Researcher: The target is an archaeal ArnR1-like winged helix-turn-helix domain-containing protein.

Target sequence: MDIYSEILEALKRRGPTKITRVSYAVGLPVDRIKRFLTDLSSFGLVRILTGEDTSYSITHRGIEFLEAYWKLAGFLKFIGEKTTLERDSGEL

Starting antibody Fv: VH: QVQLQQSGPRLVRPSQTLSLTCAISGDSVTSSGLFWNWIRQSPSRGLEWLGYTAYYSKWYNDYAVSVKSRITVNPDTSRNQFTLQLNSVTPEDTALYYCARGYDDDGLDYWGQGTLVTVSS VL: QSALTQPASVSGSPGQSITISCTGTSSDIGRGNFVSWYQQHPDKAPKVLLYYVSRRPSGVSSRFSGSKSGNTASLTISGLQAEDQADYHCSSPGGNPKWVFGGGTKLTVL

Predicted complex (target, then binder):
């Protein structure tokens, strides 16, 4: 699963989330998570909420991205390309 | 149709508090992804963002550094509106004040009609 | 002083194309793809014309188009019409403040 999609799924599930909780949810160090969150923010897929502390939240475009991501995955499975990818992953 | 209707006094004395209200119809102040903003406009400064309130499981606020010590933006869910309070005003606060809705970073898609506020003795 | 630089005025004749520039920094225009443009007629509130650099809300003419390169965004109005005479403002998220605006451009249709 693409790291961007994994972060977006975590944010969708949790709502507004501090960077340390994103780091824990995805299993990556904070400095790497910060780089991915910066990218996602520049793409418009994540919003930054400022206040007492900084929180990160998925945007409406981030939700659309996830829907498109999973729609593509479903299409590839339907036409049989999912089986090829599973074979290449060494499960056969 | 979303509409933003502003109300409040047009004349405020120096050192007093400027208070404006923005009533929302066709939408909810608690709607997900929305930022409820105040912006002002003057000939010398052009358009200037002042602050927002936004609801994401709890209320978040942010304010422009230039006014952060004097400003409060508050939602009122029971009346479906939000307010601007700007304390300790000076003549430099004379401007045309707007409320505006933002959806994430997609710009400000709905604006109130504007309220010209004069700060003068 | 505005954070984003626009020309103070531009002019054109009916039917021509004109372009209005909006230059900022890597902290705003150059940060992402969230440039918006607002049209403001005299004594009226601003109205969103474009967002996300080049997207038009429903009801906005395809004569309005937008682009961005580096720290500079552009609004192009093709087939200029008399009702296009207005002030035009660019804006970008700036992190802090949330929204940064240009100083505005007065368009005169000759």
């Amino acid at each position: 699963m693409d790291i961007y999609s994994e972060i977006l799924e975590a944010l969708k599930r949790r709502g507004p989330t501090k960077i340390t909780r994103v780091s824990y949810a995805v299993g990556l160090p904070v400095d790497r998570i910060k780089r991915f969150l910066t990218d996602l923010s520049s793409f418009g897929l994540v919003r930054i909420l400022t206040g007492e502390d900084t929180s990160y939240s998925i945007t409406h475009r981030g939700i659309e991205f996830l829907e498109a991501y999973w729609k593509l995955a479903g299409f590839l499975k339907f036409i049989g390309e999912k089986t090829t990818l599973e074979r290449d992953s060494g499960e056969l | 149709q979303v509409q933003l209707q502003q109300s409040g006094p047009r004349l405020v004395r120096p050192s007093q508090t400027l208070s404006l209200t923005c009533a929302i119809s066709g939408d909810s102040v608690t709607s997900s992804g929305l930022f409820w903003n105040w912006i002002r406009q003057s000939p010398s400064r052009g358009l200037e963002w002042l602050g927002y309130t936004a609801y994401y499981s709890k209320w978040y606020n942010d304010y422009a550094v230039s006014v952060k010590s004097r400003i409060t933006v508050n939602p009122d869910t029971s009346r479906n509106q939000f307010t601007l309070q700007l304390n300790s005003v000076t003549p430099e606060d004379t401007a045309l004040y707007y409320c505006a809705r933002g959806y994430d970073d997609d710009g400000l898609d709905y604006w109130g009609q504007g309220t010209l506020v004069t700060v003068s003795s | 002083q505005s954070a984003l630089t626009q020309p103070a005025s531009v002019s054109g004749s009916p039917g021509q194309s004109i372009t209005i520039s909006c230059t900022g920094t890597s902290s705003d225009i150059g940060r992402g793809n969230f440039v918006s443009w607002y049209q403001q007629h005299p004594d009226k509130a601003p109205k969103v014309l474009l967002y996300y650099v080049s997207r038009r809300p429903s009801g906005v003419s395809s004569r309005f188009s937008g682009s961005k390169s580096g720290n500079t965004a552009s609004l192009t109005i093709s087939g200029l019409q008399a009702e296009d005479q207005a002030d035009y403002h660019c804006s970008s998220p700036g992190g802090n403040p949330k929204w940064v605006f240009g100083g505005g451009t007065k368009l005169t249709v000759l």

Modeller: Every structure and binding outcome here is a computed prediction, not a measurement.

Researcher: Numbering each chain sequentially, would Y to M at heavy position 56 hurt the binder's grip?

Modeller: No, it is predicted to improve it, and this becomes the working design. In CDR-H2, the tyrosine lies against target P16, R47 and L49 and hydrogen-bonds to R47. Methionine loses that bond but touches all three, so a flexible, nonpolar side chain may fit this patch better.

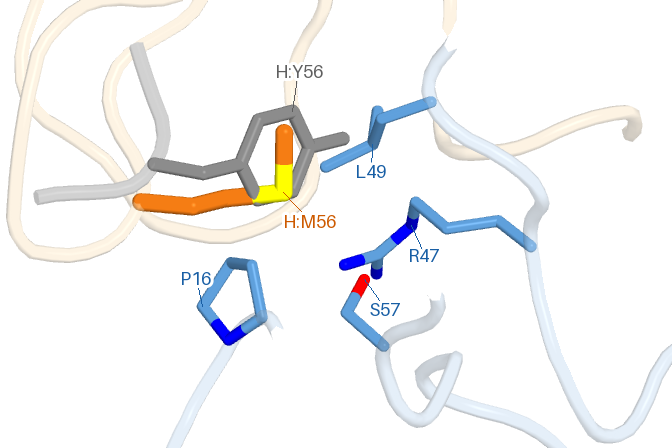
Y to M at heavy position 56, with the old side chain gray, the new one orange, and target P16, R47, L49 and S57 blue. In every panel, a dashed line is a polar contact in that particular model; only those that persist from model to model count as bonds in the text.

Researcher: What is the expected outcome of Y to D at both heavy position 60 and light position 52?

Modeller: Probably much weaker binding, so both tyrosines stay. Heavy Y60 covers target P16 and L49, and light Y52 rests against target R61. With the aspartates, the binder has no reliable placement. Losing two broad rings is a plausible cause, but their effects cannot be separated.

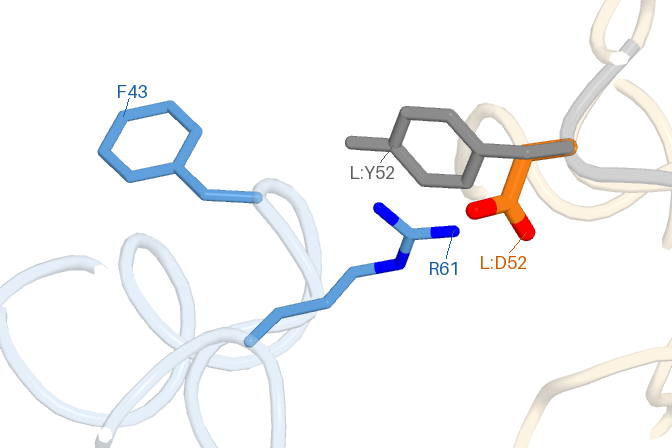
Y to D at light position 52, overlaid on the earlier pose beside target F43 and R61.

Researcher: What does D to T at heavy position 104 do to affinity?

Modeller: It sharply lowers predicted affinity. This CDR-H3 aspartate forms a salt bridge with target R47, touches T59 and H60, and hydrogen-bonds to both the side chain and backbone of H60. The variant finds no convincing pose, perhaps because neutral threonine cannot sustain that network.

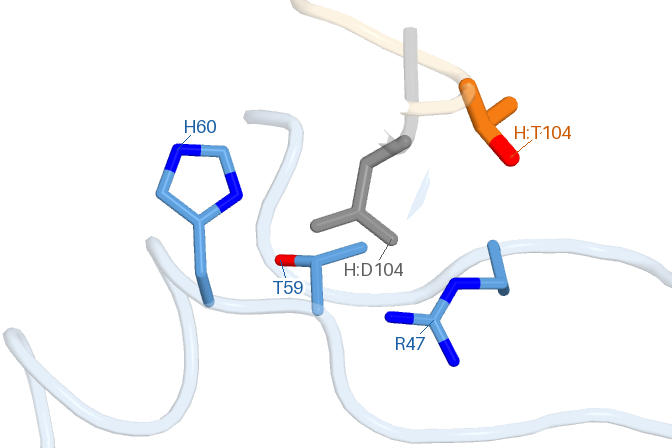
D to T at heavy position 104, overlaid on the earlier pose near target R47, T59 and H60.

Researcher: Would Y to S at heavy position 103, with R to Q at light position 31, hurt the grip?

Modeller: Yes, predicted binding weakens greatly, and the binder's position becomes uncertain. Heavy Y103 leans on target H60, while light R31 only grazes target S42. Serine may be too small to replace the ring, though this step does not isolate it.

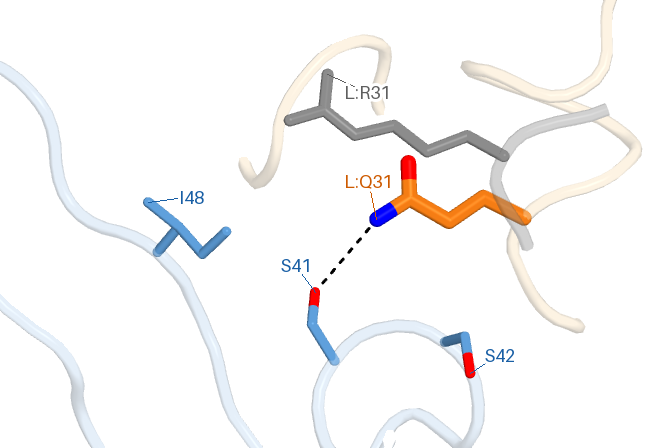
R to Q at light position 31, with target S41, S42 and I48.

Researcher: What should we expect from N to V at heavy position 61 plus D to T at heavy position 106?

Modeller: Probably a large loss of binding, with no dependable pose. Heavy N61 hardly reaches target T50, but heavy D106 hydrogen-bonds to target H60 and pairs with the positive charge of target R61. Removing the acid seems the likelier cause, although either mutation could contribute.

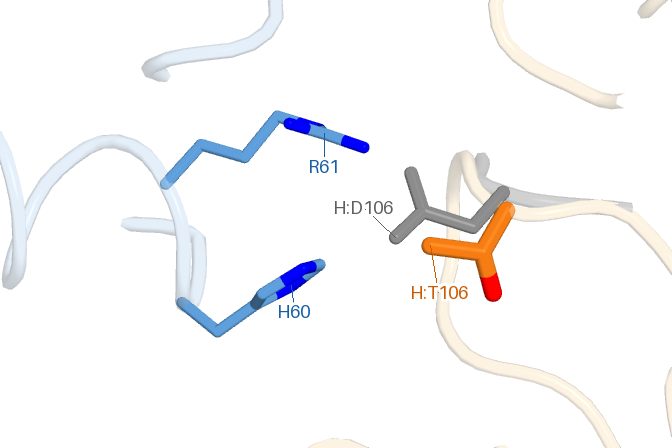
D to T at heavy position 106, overlaid on the earlier pose beside target H60 and R61.

Researcher: What do Y to L at heavy position 103 and P to G at light position 97 do to affinity?

Modeller: They raise predicted affinity, and both join the working design. Leucine keeps the tyrosine's contact with target H60. Light G97 brushes target R47, where the proline made no lasting contact.

Target R47 also changes partners: it leaves heavy M56, moves its salt bridge from heavy D104 to heavy D105, and gains a hydrogen bond with the backbone of heavy D104. Glycine's flexibility may let the loops settle differently, but the gain belongs to the pair.

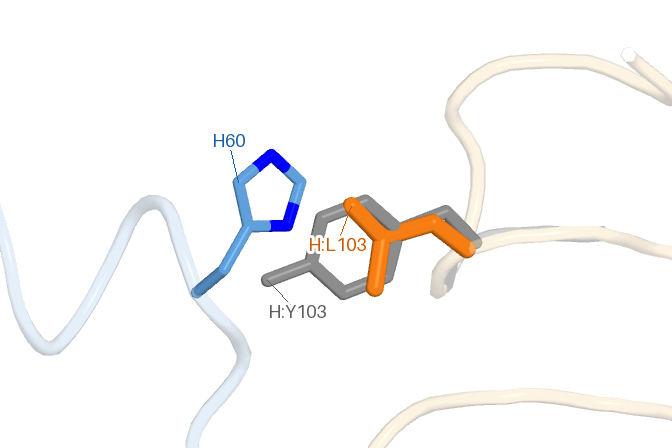
Y to L at heavy position 103, with target H60.

Researcher: Would Y to K at heavy position 52 hurt the grip?

Modeller: Yes, modelled binding is far weaker. The tyrosine only skims target R47 and L49, and lysine makes no consistent contact, while heavy D104 regains its salt bridge to target R47. These contacts do not explain so large a loss. The ring may support neighbouring binder residues.

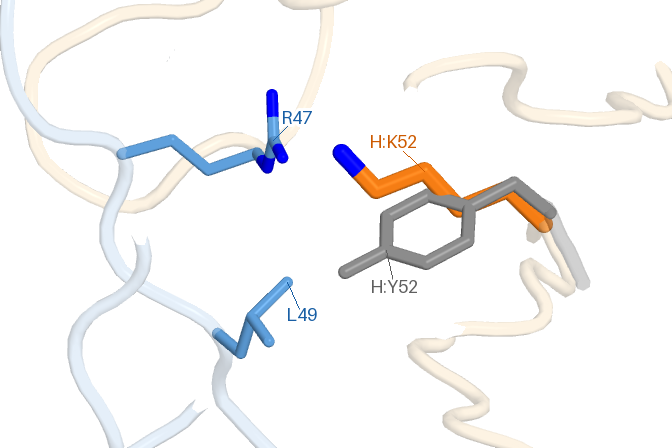
Y to K at heavy position 52, with target R47 and L49.

Researcher: What is the expected outcome of G to N at heavy position 102 with D to N at heavy position 105?

Modeller: Probably improved binding, and the working design takes both. Heavy N102 lightly touches target R47, where glycine had no steady contact. Heavy N105 trades the aspartate's salt bridge for glancing contacts with target V46, R47 and T59, and light N96 now settles against target I48. Better fit may outweigh the lost charge pair, though neither mutation can be credited alone.

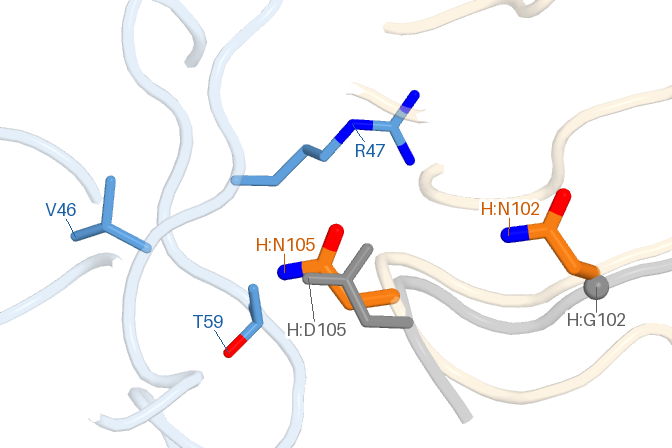
G to N at heavy position 102 and D to N at heavy position 105, with target V46, R47 and T59.

Researcher: What do D to Y at heavy position 104 and N to S at light position 96 do to affinity?

Modeller: They lower predicted affinity, so neither is kept. Light S96 preserves the asparagine's backbone hydrogen bond to target R47 and its contact with I48. Heavy Y104 still engages target R47, T59 and H60, but lacks the aspartate's hydrogen bond to the H60 backbone, which may account for the decline.

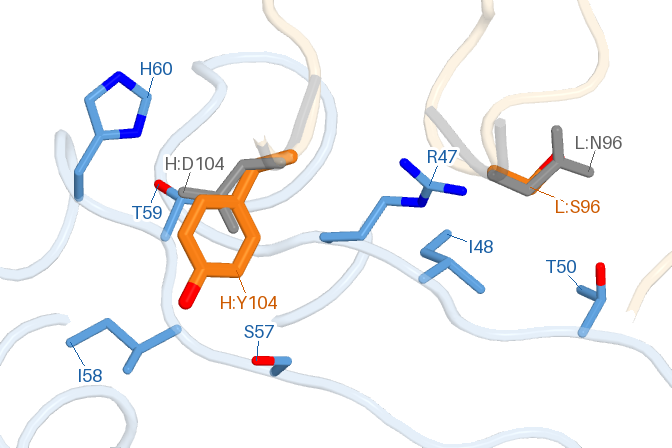
D to Y at heavy position 104 and N to S at light position 96, with target residues including R47, I48, T59 and H60.

Researcher: Would L to T at heavy position 103, with N to R at light position 96, loosen the grip?

Modeller: Yes, severely in the prediction, which yields no trustworthy pose. Heavy L103 normally lies on target H60, and light N96 sits against the target strand at R47 and I48. Threonine offers less nonpolar surface, and arginine brings bulk and positive charge near target R47. Either could be unfavorable.

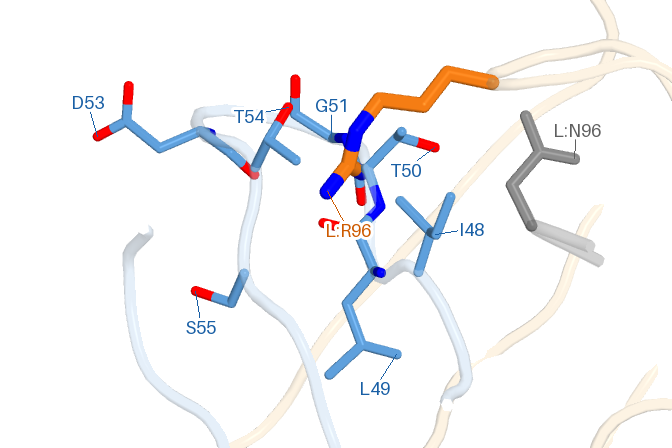
N to R at light position 96, overlaid on the earlier pose near target I48, L49, T50 and G51.

Researcher: What outcome is expected for D to Y at heavy position 106?

Modeller: Probably greatly diminished binding. Tyrosine lies against target R61 but gives up the aspartate's hydrogen bond to target H60, and heavy L103 loses its hold on that histidine too. This suggests that a small acidic group here helps seat CDR-H3 against the target helix.

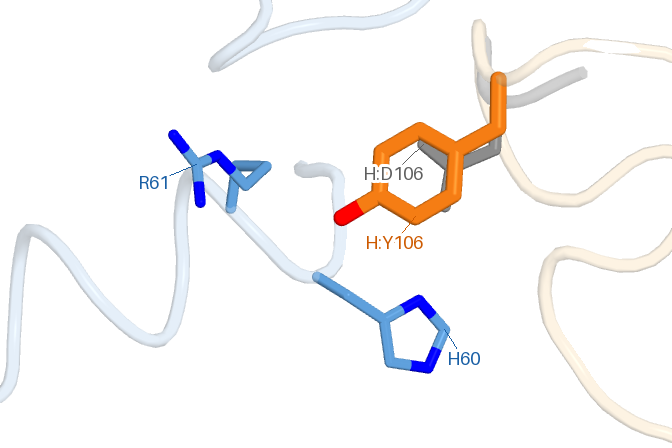
D to Y at heavy position 106, with target H60 and R61.

Researcher: How do M to F at heavy position 56 and K to T at light position 98 affect affinity?

Modeller: Computed affinity falls steeply. Phenylalanine keeps methionine's contacts with target P16 and L49 and adds S57, while threonine loses lysine's faint touch on target T50. Elsewhere, light F34 leaves target S41, and target I48 loses both its backbone hydrogen bond with light G95 and its packing with light N96. One or both mutations apparently unsettle the light chain's fit.

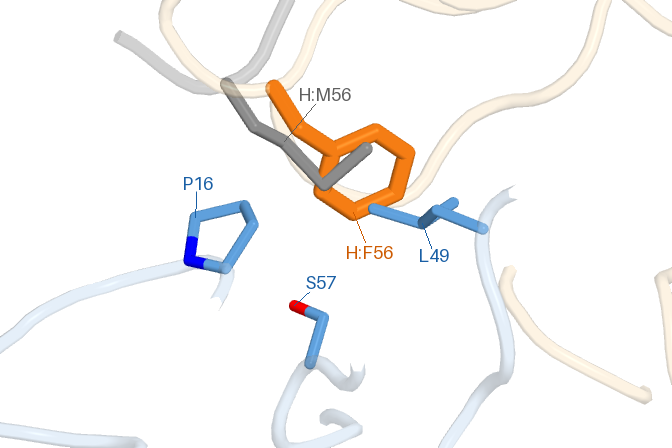
M to F at heavy position 56, with target P16, L49 and S57.

Researcher: Would D to I at heavy position 104, with N to S at light position 96, hurt the grip?

Modeller: Yes, predicted binding is far weaker, with no clear docking arrangement. The same serine did less badly alongside heavy Y104, which points to isoleucine for the extra loss. Its side chain cannot hydrogen-bond to the backbone of target H60. Like threonine, it also branches close to the main chain, which may fit poorly here.

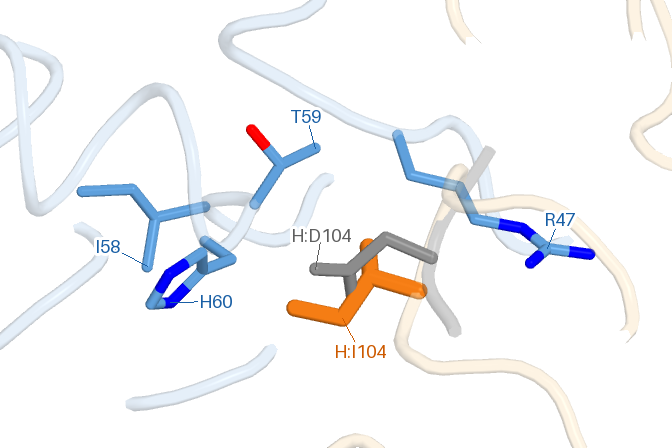
D to I at heavy position 104, with target R47, I58, T59 and H60.

Researcher: What is the expected outcome of Y to L at light position 52?

Modeller: Probably unchanged binding, and the working design keeps tyrosine. Both side chains rest against target R61, so this CDR-L2 contact seems to need neither an aromatic ring nor a hydroxyl.

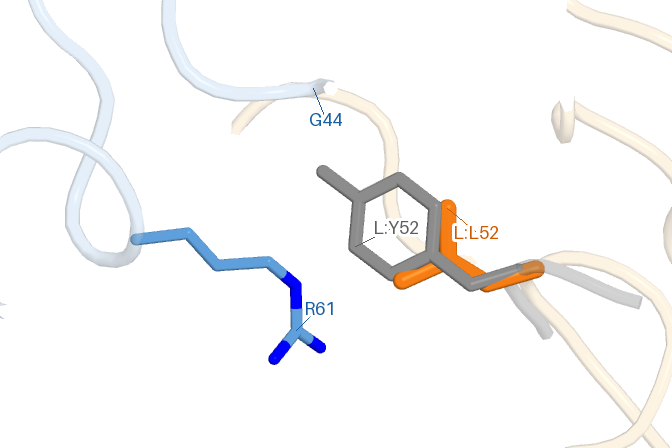
Y to L at light position 52, with target G44 and R61.

Researcher: What do R to T at light position 31 and N to F at light position 96 do to affinity?

Modeller: They lower modelled affinity. Threonine drops arginine's marginal contacts with target S41, S42 and I48. Phenylalanine lies against target I48 and T50, but the backbone hydrogen bond to target R47 disappears, as does the one between light G95 and target I48. Added packing seems a poor exchange for those bonds, though the two mutations are not separated.

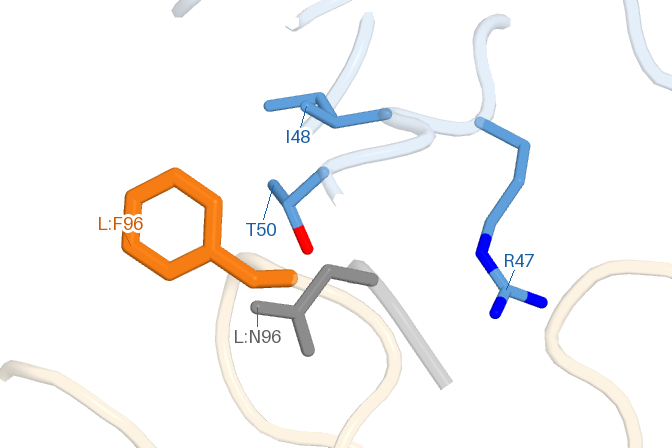
N to F at light position 96, with target R47, I48 and T50.

Researcher: Would L to T at heavy position 103 hurt the grip on its own?

Modeller: Yes, it is expected to weaken binding, so leucine stays. Threonine scarcely reaches target H60, and light F34 and N96 lose their packing against target S41 and I48, respectively. The loss is smaller than when light R96 came with it, suggesting that the arginine did additional harm.

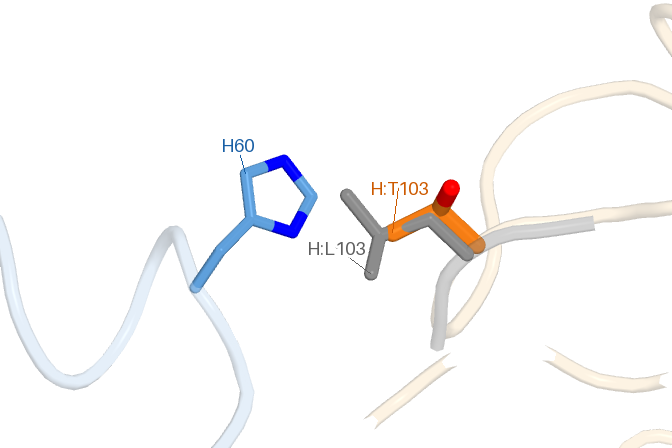
L to T at heavy position 103, with target H60.

Researcher: Which design ranks best overall?

Modeller: The working design with heavy M56, N102, L103 and N105 and light G97. It is predicted to bind far better than the start, with a confidently modelled interface.

Its sequence: VH: QVQLQQSGPRLVRPSQTLSLTCAISGDSVTSSGLFWNWIRQSPSRGLEWLGYTAYMSKWYNDYAVSVKSRITVNPDTSRNQFTLQLNSVTPEDTALYYCARNLDNDGLDYWGQGTLVTVSS VL: QSALTQPASVSGSPGQSITISCTGTSSDIGRGNFVSWYQQHPDKAPKVLLYYVSRRPSGVSSRFSGSKSGNTASLTISGLQAEDQADYHCSSPGGNGKWVFGGGTKLTVL

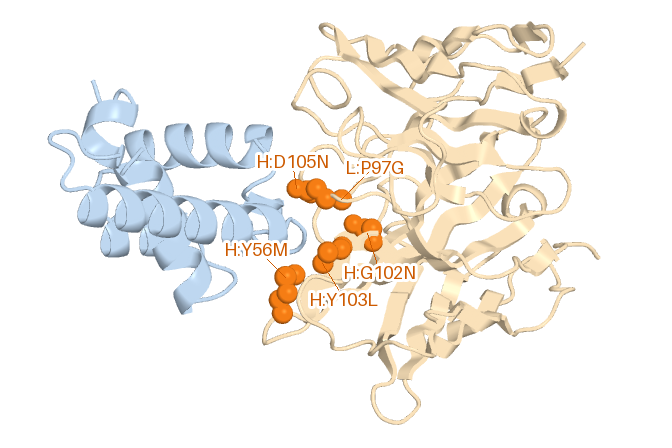
The whole final complex, with the target pale blue, the binder pale orange, and side chains that differ from the start as orange spheres.

Researcher: What does this target want from a binder?

Modeller: The predictions favor nonpolar cover over target P16 and L49, supplied by heavy M56 and Y60, with heavy F35 against target R47 and L49. Nearby, heavy D62 hydrogen-bonds to target T50. Around target H60, they favor a sizeable hydrophobic side chain at heavy 103 and hydrogen-bonding aspartates at heavy 104 and 106. A salt bridge to target R47 appears dispensable.

On the light chain, they favor backbone hydrogen bonds from G95 and N96 to the target strand at I48 and R47, with light F34 against target S41, S42 and G44. Either tyrosine or leucine serves at light 52, beside target R61.

They argue against replacing the aspartates at heavy 104 and 106, putting a small polar residue at heavy 103, or placing lysine at heavy 52. Variants with bulky residues at light 96 also fare worse, and added packing is disfavored where it comes with the loss of backbone hydrogen bonds.